User: How does this starting nanobody sit on its target, a Fromanvirus helicase or possibly one domain of it?

Target: MLPQRFPTVVVSSTVQKARSLADALGLRDYYPYAADQRIFFEGARADRAVIDADADVPEDFMEDLYCTVQILFQGSISRVSVKTVT

Starting design: QVQLVESGGGLVQSGDSLRLSCTASGRTSGIGVMGWYRQAPGKRRELVADIVRSGITNYADSVKGRFTISRDNTKDTVYLQMNSLKPEDTAVYYCNAFNFRYFENYWGKGTQVTVSS

Modelled complex:
């Protein structure tokens, strides 16, 4: 079965920083979220999330990311520092 | 540093129940997921159940309906109630905790559960 593609979820302290991180990672298809935008993630379909290590993402958003990406869609969550992206 | 201490393992007969406990100590702030993995001889370690701080749970298919995970956030303790035990449940059971802020896993030393027929 071919996996169904979902945009990568990218979370940082602001939407602009999430876009910058996504660009640095070469992501073409992604949805950026600020750390305070948990409500806009509700109901999202995603099997990959990248979280900016320099962002303070609230625990409730982290739980939503874990339960959606890792549990429901059996995907992966990674933490990436802007400083380590080339 | 976080230390995880498991208790409650032992030797039981098929159909019996056991309750495992695991308490986290040290720098426990930020622990978002606590859970149990098991490893039988010659097999890979597998997730049995986990639970996030808000109480959402996940179970391996092989234990659904028989095992119940719970946690007490005030004590940083996770419990696994294991009912209707089968010989196939025989394994070392490892407590696991995951810190959402630092993306670090912590592991206990494991407790043996042996289910005889």
């Amino acid at each position: 079965m071919l996996p169904q593609r979902f945009p990568t979820v990218v979370v940082s302290s602001t939407v602009q920083k999430a876009r910058s991180l996504a660009d640095a990672l070469g992501l073409r298809d992604y949805y950026p979220y600020a750390a305070d935008q948990r409500i806009f993630f509700e109901g999202a379909r995603a099997d990959r999330a990248v979280i900016d290590a320099d962002a303070d993402v609230p625990e409730d958003f982290m739980e939503d990311l874990y339960c959606t990406v890792q549990i429901l869609f059996q995907g992966s969550i990674s933490r990436v520092s802007v400083k380590t992206v080339t | 540093q976080v230390q995880l201490v498991e208790s409650g393992g032992g030797l039981v007969q098929s159909g019996d129940s056991l309750r495992l406990s695991c308490t986290a100590s040290g720098r426990t702030s930020g622990i978002g997921v606590m859970g149990w993995y098991r490893q039988a001889p010659g097999k890979r370690r597998e997730l049995v159940a986990d639970i996030v701080r808000s109480g959402i749970t996940n179970y391996a298919d092989s234990v659904k309906g028989r095992f119940t995970i719970s946690r007490d956030n005030t004590k940083d303790t996770v419990y696994l109630q294991m009912n209707s035990l089968k010989p196939e449940d025989t394994a070392v059971y490892y407590c696991n905790a995951f810190n959402f802020r630092y993306f670090e896993n912590y592991w206990g030393k494991g407790t043996q559960v042996t289910v005889s027929s």

Model: The structures and outcomes here are a model's predictions, not laboratory measurements. Numbering is sequential along each chain. The binder's CDR1 and CDR2 meet a helical face of the target that includes Glu59, Glu63, Tyr66 and Ile71. CDR3 touches that face too and reaches a strand carrying target Ile77, Ser78 and Arg79. This design is the initial baseline.

User: The first trial combines V52K, R101Y and Y102D. Val52 rests against target Glu63 and Tyr66. Arg101 forms a salt bridge with target Asp56, and both it and Tyr102 make backbone hydrogen bonds to target Arg79. What happens?

Model: The variant is far less likely to bind, by the model, and has no reliable pose. Losing a nonpolar contact and a salt bridge could both matter, but no single mutation can be blamed.

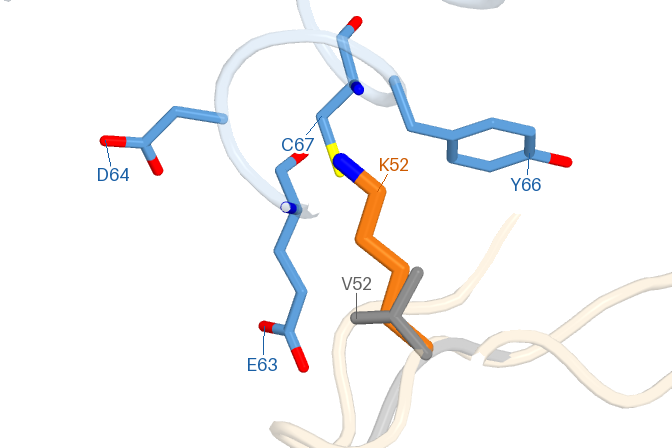
V52K overlaid on the earlier pose near Glu63, Asp64, Tyr66 and Cys67, with the old side chain gray, the new one orange and target residues blue. Throughout, dashed lines are the polar contacts of just the one model drawn; the text goes by what most predictions agree on, which may be fewer bonds.

User: What about F103Y? Phe103, in CDR3, nestles against target Met62, Ile77, Ser78 and Arg79.

Model: It is predicted to be strongly deleterious, leaving the binder's placement uncertain. The added hydroxyl may be too bulky or polar for this partly hydrophobic niche.

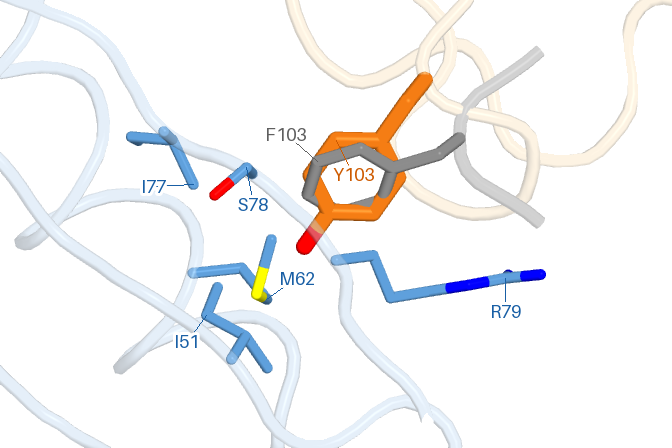
F103Y with target Ile51, Met62, Ile77, Ser78 and Arg79.

User: Asn58 in CDR2 touches target Ile71. How does N58W fare?

Model: By the model, it is much less likely to bind. No dependable pose emerges, perhaps because the indole needs more room than this spot offers.

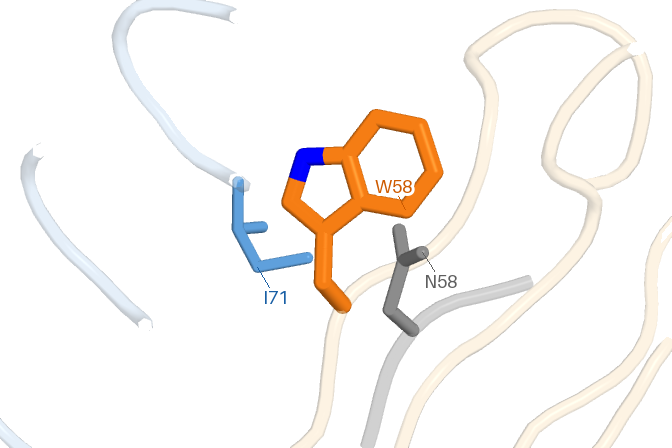
N58W beside target Ile71.

User: Val33 in CDR1 lies against target Tyr66. What does V33F do?

Model: The mutation is predicted to be highly deleterious, with no convincing arrangement of the complex. Aromatic rings can stack, but probably there is no space for one here.

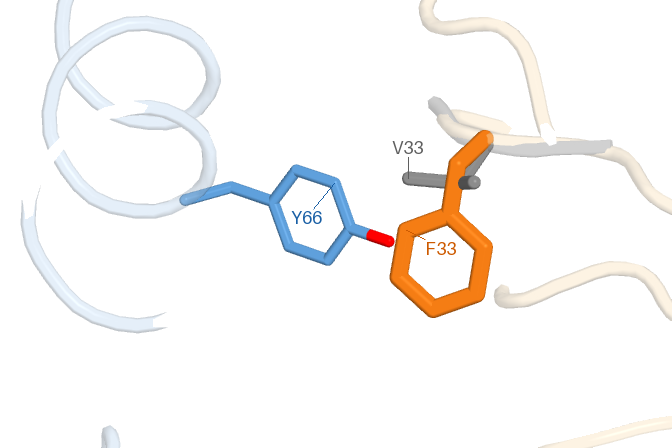
V33F overlaid on the earlier pose beside target Tyr66.

User: And V33I, at that same contact with Tyr66?

Model: This too is far less likely to bind, by the model, which cannot settle on a pose. Isoleucine adds just one carbon, suggesting a very tight fit.

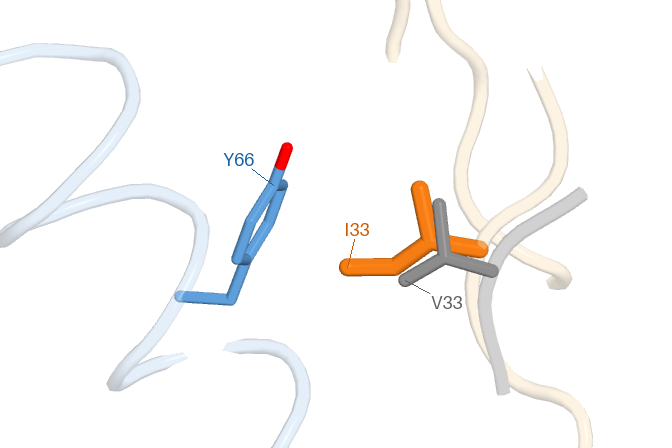
V33I beside target Tyr66.

User: V52D changes the CDR2 valine that meets target Glu63 and Tyr66. What follows?

Model: The effect is predicted to be severely deleterious, and no trustworthy pose remains. Aspartate likely spoils a nonpolar contact while bringing negative charge close to Glu63.

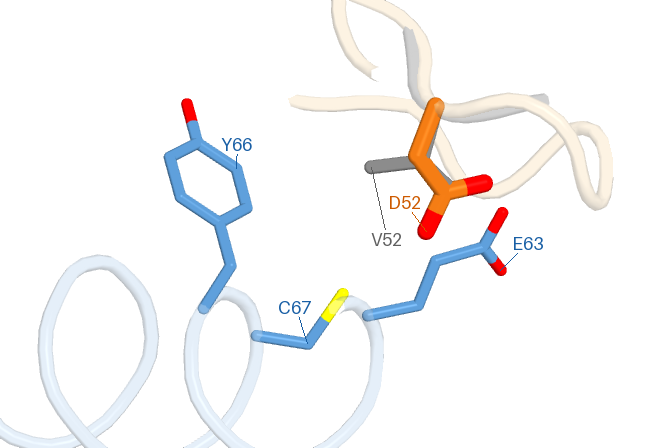
V52D overlaid on the earlier pose near target Glu63, Tyr66 and Cys67.

User: Next come D50S, F98Y and F103M together. Asp50 hydrogen-bonds to target Tyr66, Phe98 in CDR3 has no consistent contact, and Phe103 occupies the niche by target Met62 and Ile77.

Model: This combination is more likely to bind, by the model, and becomes the baseline. Ser50 keeps the hydrogen bond, Tyr98 meets Tyr66, and Met103 touches target Met62, Ile77 and Arg79. Framework Leu47 reaches target Ile71 and Phe100 gains a backbone hydrogen bond to Arg79, while the binder's Ile56 leaves target Cys67. Flexible methionine may suit the niche, and serine removes a charge near an acidic helix, but the credit cannot be divided.

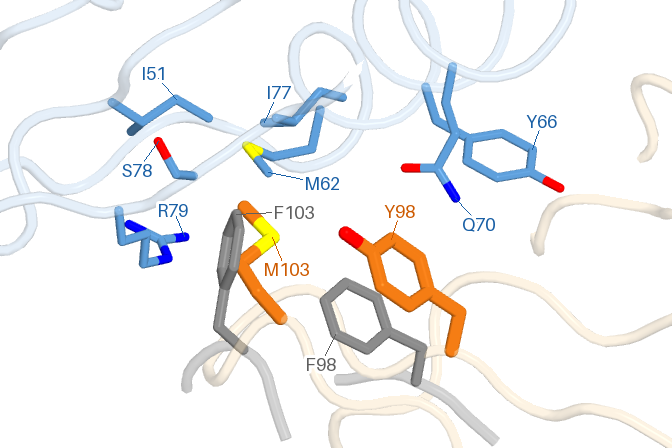
F103M and F98Y with target Met62, Tyr66, Gln70, Ile77 and Arg79.

User: Gly32 in CDR1 only grazes target Glu59. What about G32H?

Model: It is predicted to be deleterious. His32 and the binder's Arg53 now press against Glu59, but Phe100 loses its contact there. The histidine may be displacing a more useful interaction.

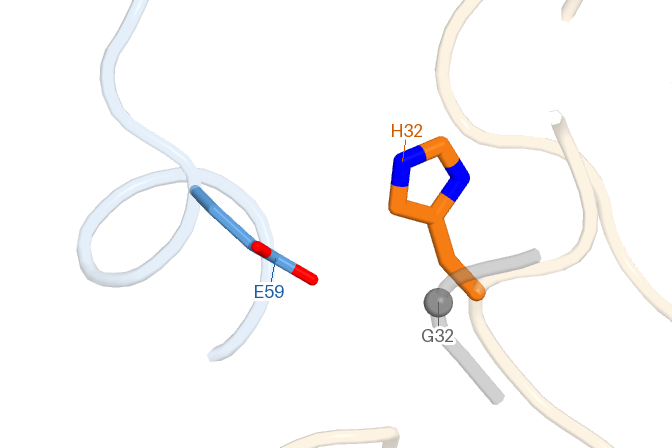
G32H beside target Glu59.

User: Val33 still touches target Tyr66. How does V33I do on this baseline?

Model: Again the variant is much less likely to bind, by the model, and lacks a credible pose. The neighboring mutations apparently have not made room.

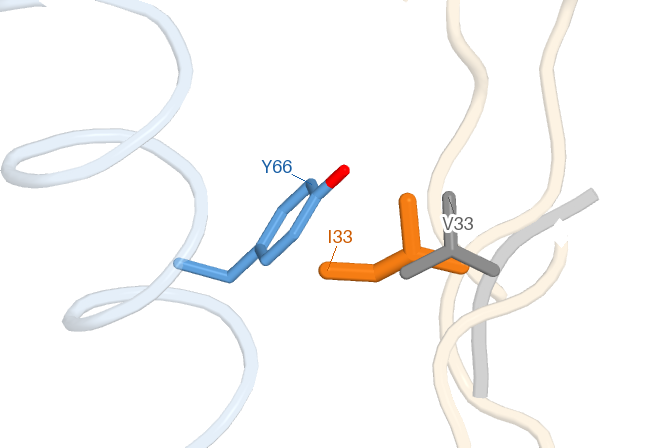
V33I on the updated baseline, beside target Tyr66.

User: What if G32L replaces the glycine that brushes target Glu59?

Model: That is predicted to be strongly deleterious, with the docking left unresolved. Since histidine also costs something, the loop may need glycine's small size or backbone freedom.

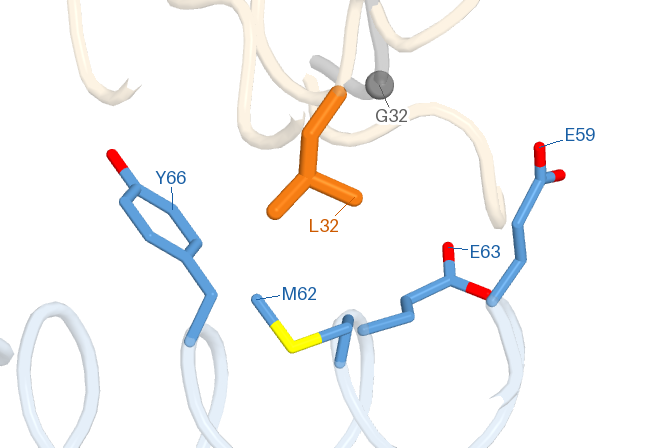
G32L near target Glu59, Met62, Glu63 and Tyr66.

User: Tyr98 leans on target Tyr66. What comes of Y98W?

Model: By the model, the design is far less likely to bind, and its position becomes uncertain. The wider double ring probably crowds the space around Tyr66.

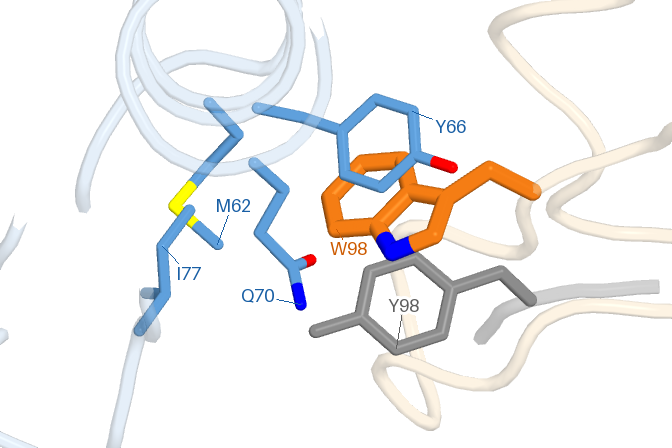
Y98W with target Met62, Tyr66, Gln70 and Ile77.

User: And V33A, at the valine facing target Tyr66?

Model: This mutation is predicted to be beneficial and joins the baseline. Ala33 still touches Tyr66, and Met103 adds contact with target Ser78, although Ser50 loses its hydrogen bond to Tyr66. Taken with the phenylalanine and isoleucine trials, this suggests that a smaller side chain lets the surfaces settle together.

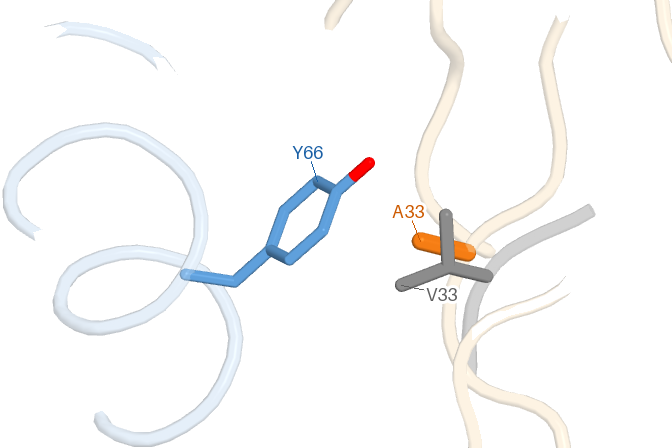
V33A beside target Tyr66.

User: Arg53 in CDR2 has a salt bridge to target Glu59 and a backbone hydrogen bond to target Glu63. How does R53I compare?

Model: It is less likely to bind, by the model. The backbone bond survives and the binder's Asn105 gains a hydrogen bond to target Gln70, but the salt bridge disappears. Positive charge seems useful beside these glutamates.

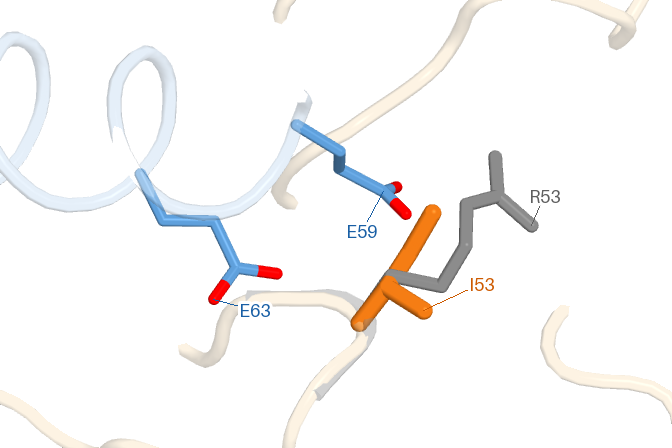
R53I with target Glu59 and Glu63.

User: Consider R53K, S54G and F100E together. Arg53 pairs with target Glu59, and Ser54 hydrogen-bonds to target Glu63 through backbone and side chain. Phe100 lies across target Glu59, Met62, Glu63 and Tyr66, with a backbone bond to Arg79.

Model: The set is predicted to be highly deleterious and yields no reliable complex. Swapping a central ring for an acid among acids is a plausible cause, as is losing serine's hydroxyl, but neither is isolated.

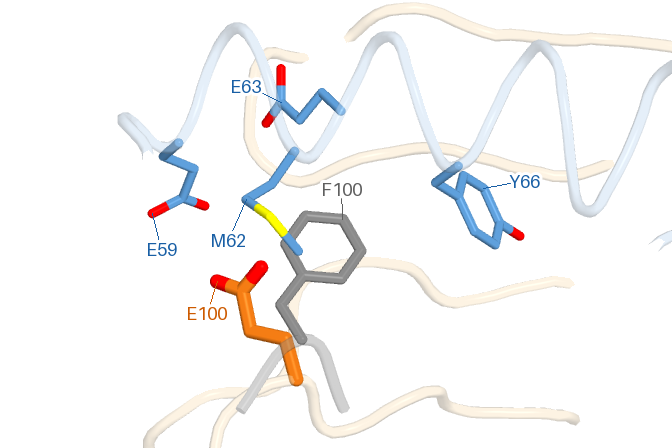
F100E overlaid on the earlier pose near target Glu59, Met62, Glu63 and Tyr66.

User: Ser50 in CDR2 now only skims target Tyr66 and Ile71. What does S50R do?

Model: The variant is much less likely to bind, by the model. Arg50 lies against Tyr66 and hydrogen-bonds to it, Val52 and Ile56 reach target Cys67, and Tyr102 regains its backbone bond to target Arg79. However, Leu47 leaves Ile71, and Arg53 loses its links to target Glu59 and Glu63. The long side chain seems to gain contacts at the expense of better ones.

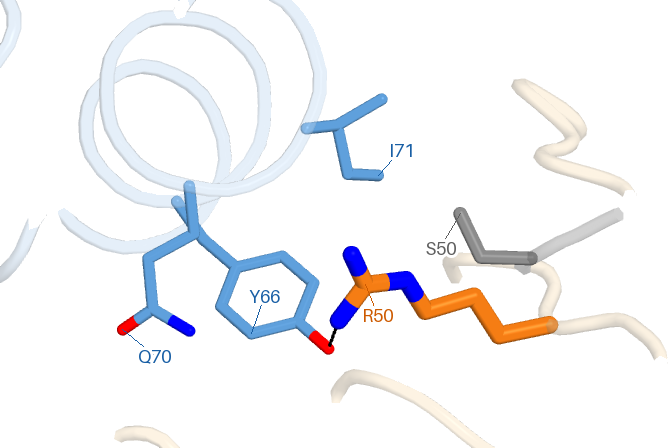
S50R with target Tyr66, Gln70 and Ile71.

User: How about S50D, S54H and Y98A together? Ser50 lightly touches target Tyr66 and Ile71, Ser54 hydrogen-bonds to target Glu63, and Tyr98 rests on target Tyr66 and Gln70.

Model: They are predicted to be severely deleterious. The binder shifts, and none of the new residues holds a consistent contact. Val52 leaves Glu63 and Tyr66, and Arg53 loses its backbone bond to Glu63. Aspartate was present in the starting pose, so the other mutations are plausible culprits, though this trial cannot separate them.

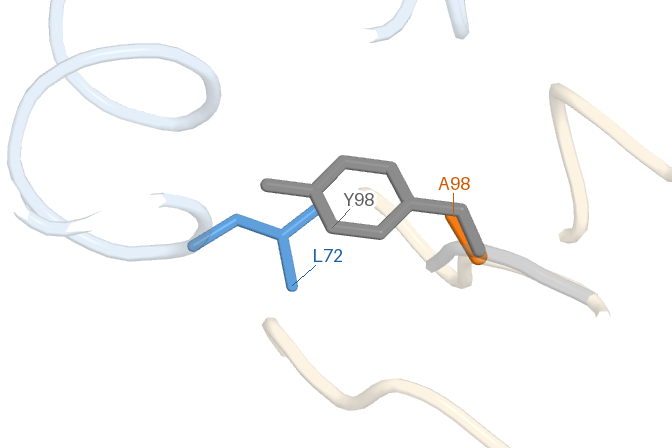
Y98A near target Leu72, with the old binder overlaid on the new pose.

User: Which design is best overall?

Model: The one carrying V33A, D50S, F98Y and F103M. By the model, it is far more likely to bind than the start, though its interface is predicted with only moderate confidence.

Final design: QVQLVESGGGLVQSGDSLRLSCTASGRTSGIGAMGWYRQAPGKRRELVASIVRSGITNYADSVKGRFTISRDNTKDTVYLQMNSLKPEDTAVYYCNAYNFRYMENYWGKGTQVTVSS

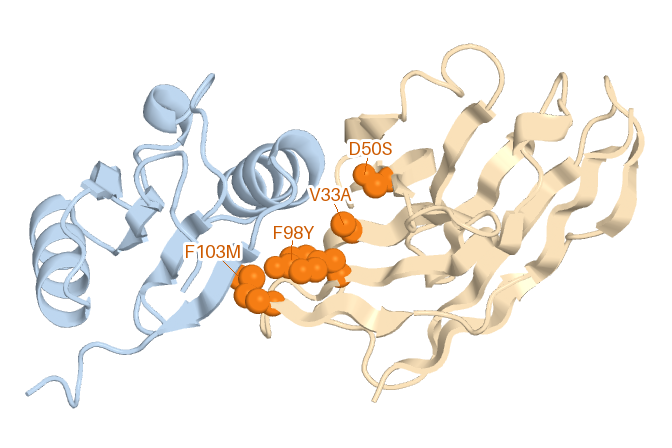
The final complex, with the target pale blue, the binder pale orange and side chains that differ from the start as orange spheres.

User: What does this target want from a binder?

Model: The predictions favor a close fit around target Tyr66, supplied by small Ala33, nonpolar Val52 and aromatic Tyr98 and Phe100. On the acidic stretch, they favor positive Arg53 against target Glu59 and keep Ser54 hydrogen-bonded to target Glu63. Leu47 and Asn58 cover target Ile71. Hydrophobic Met103 fills the niche by target Met62 and Ile77, while Phe100 and Arg101 make backbone bonds to target Arg79. Support for Ser50, Tyr98 and Met103 as improvements comes only from their combination.

The predictions disfavor added bulk at binder positions 32, 33, 50, 58 and 98, aspartate at 52, tyrosine at 103, and trading the charge at 53 for a hydrophobic group. New contacts appear worthwhile only when the important existing ones stay in place.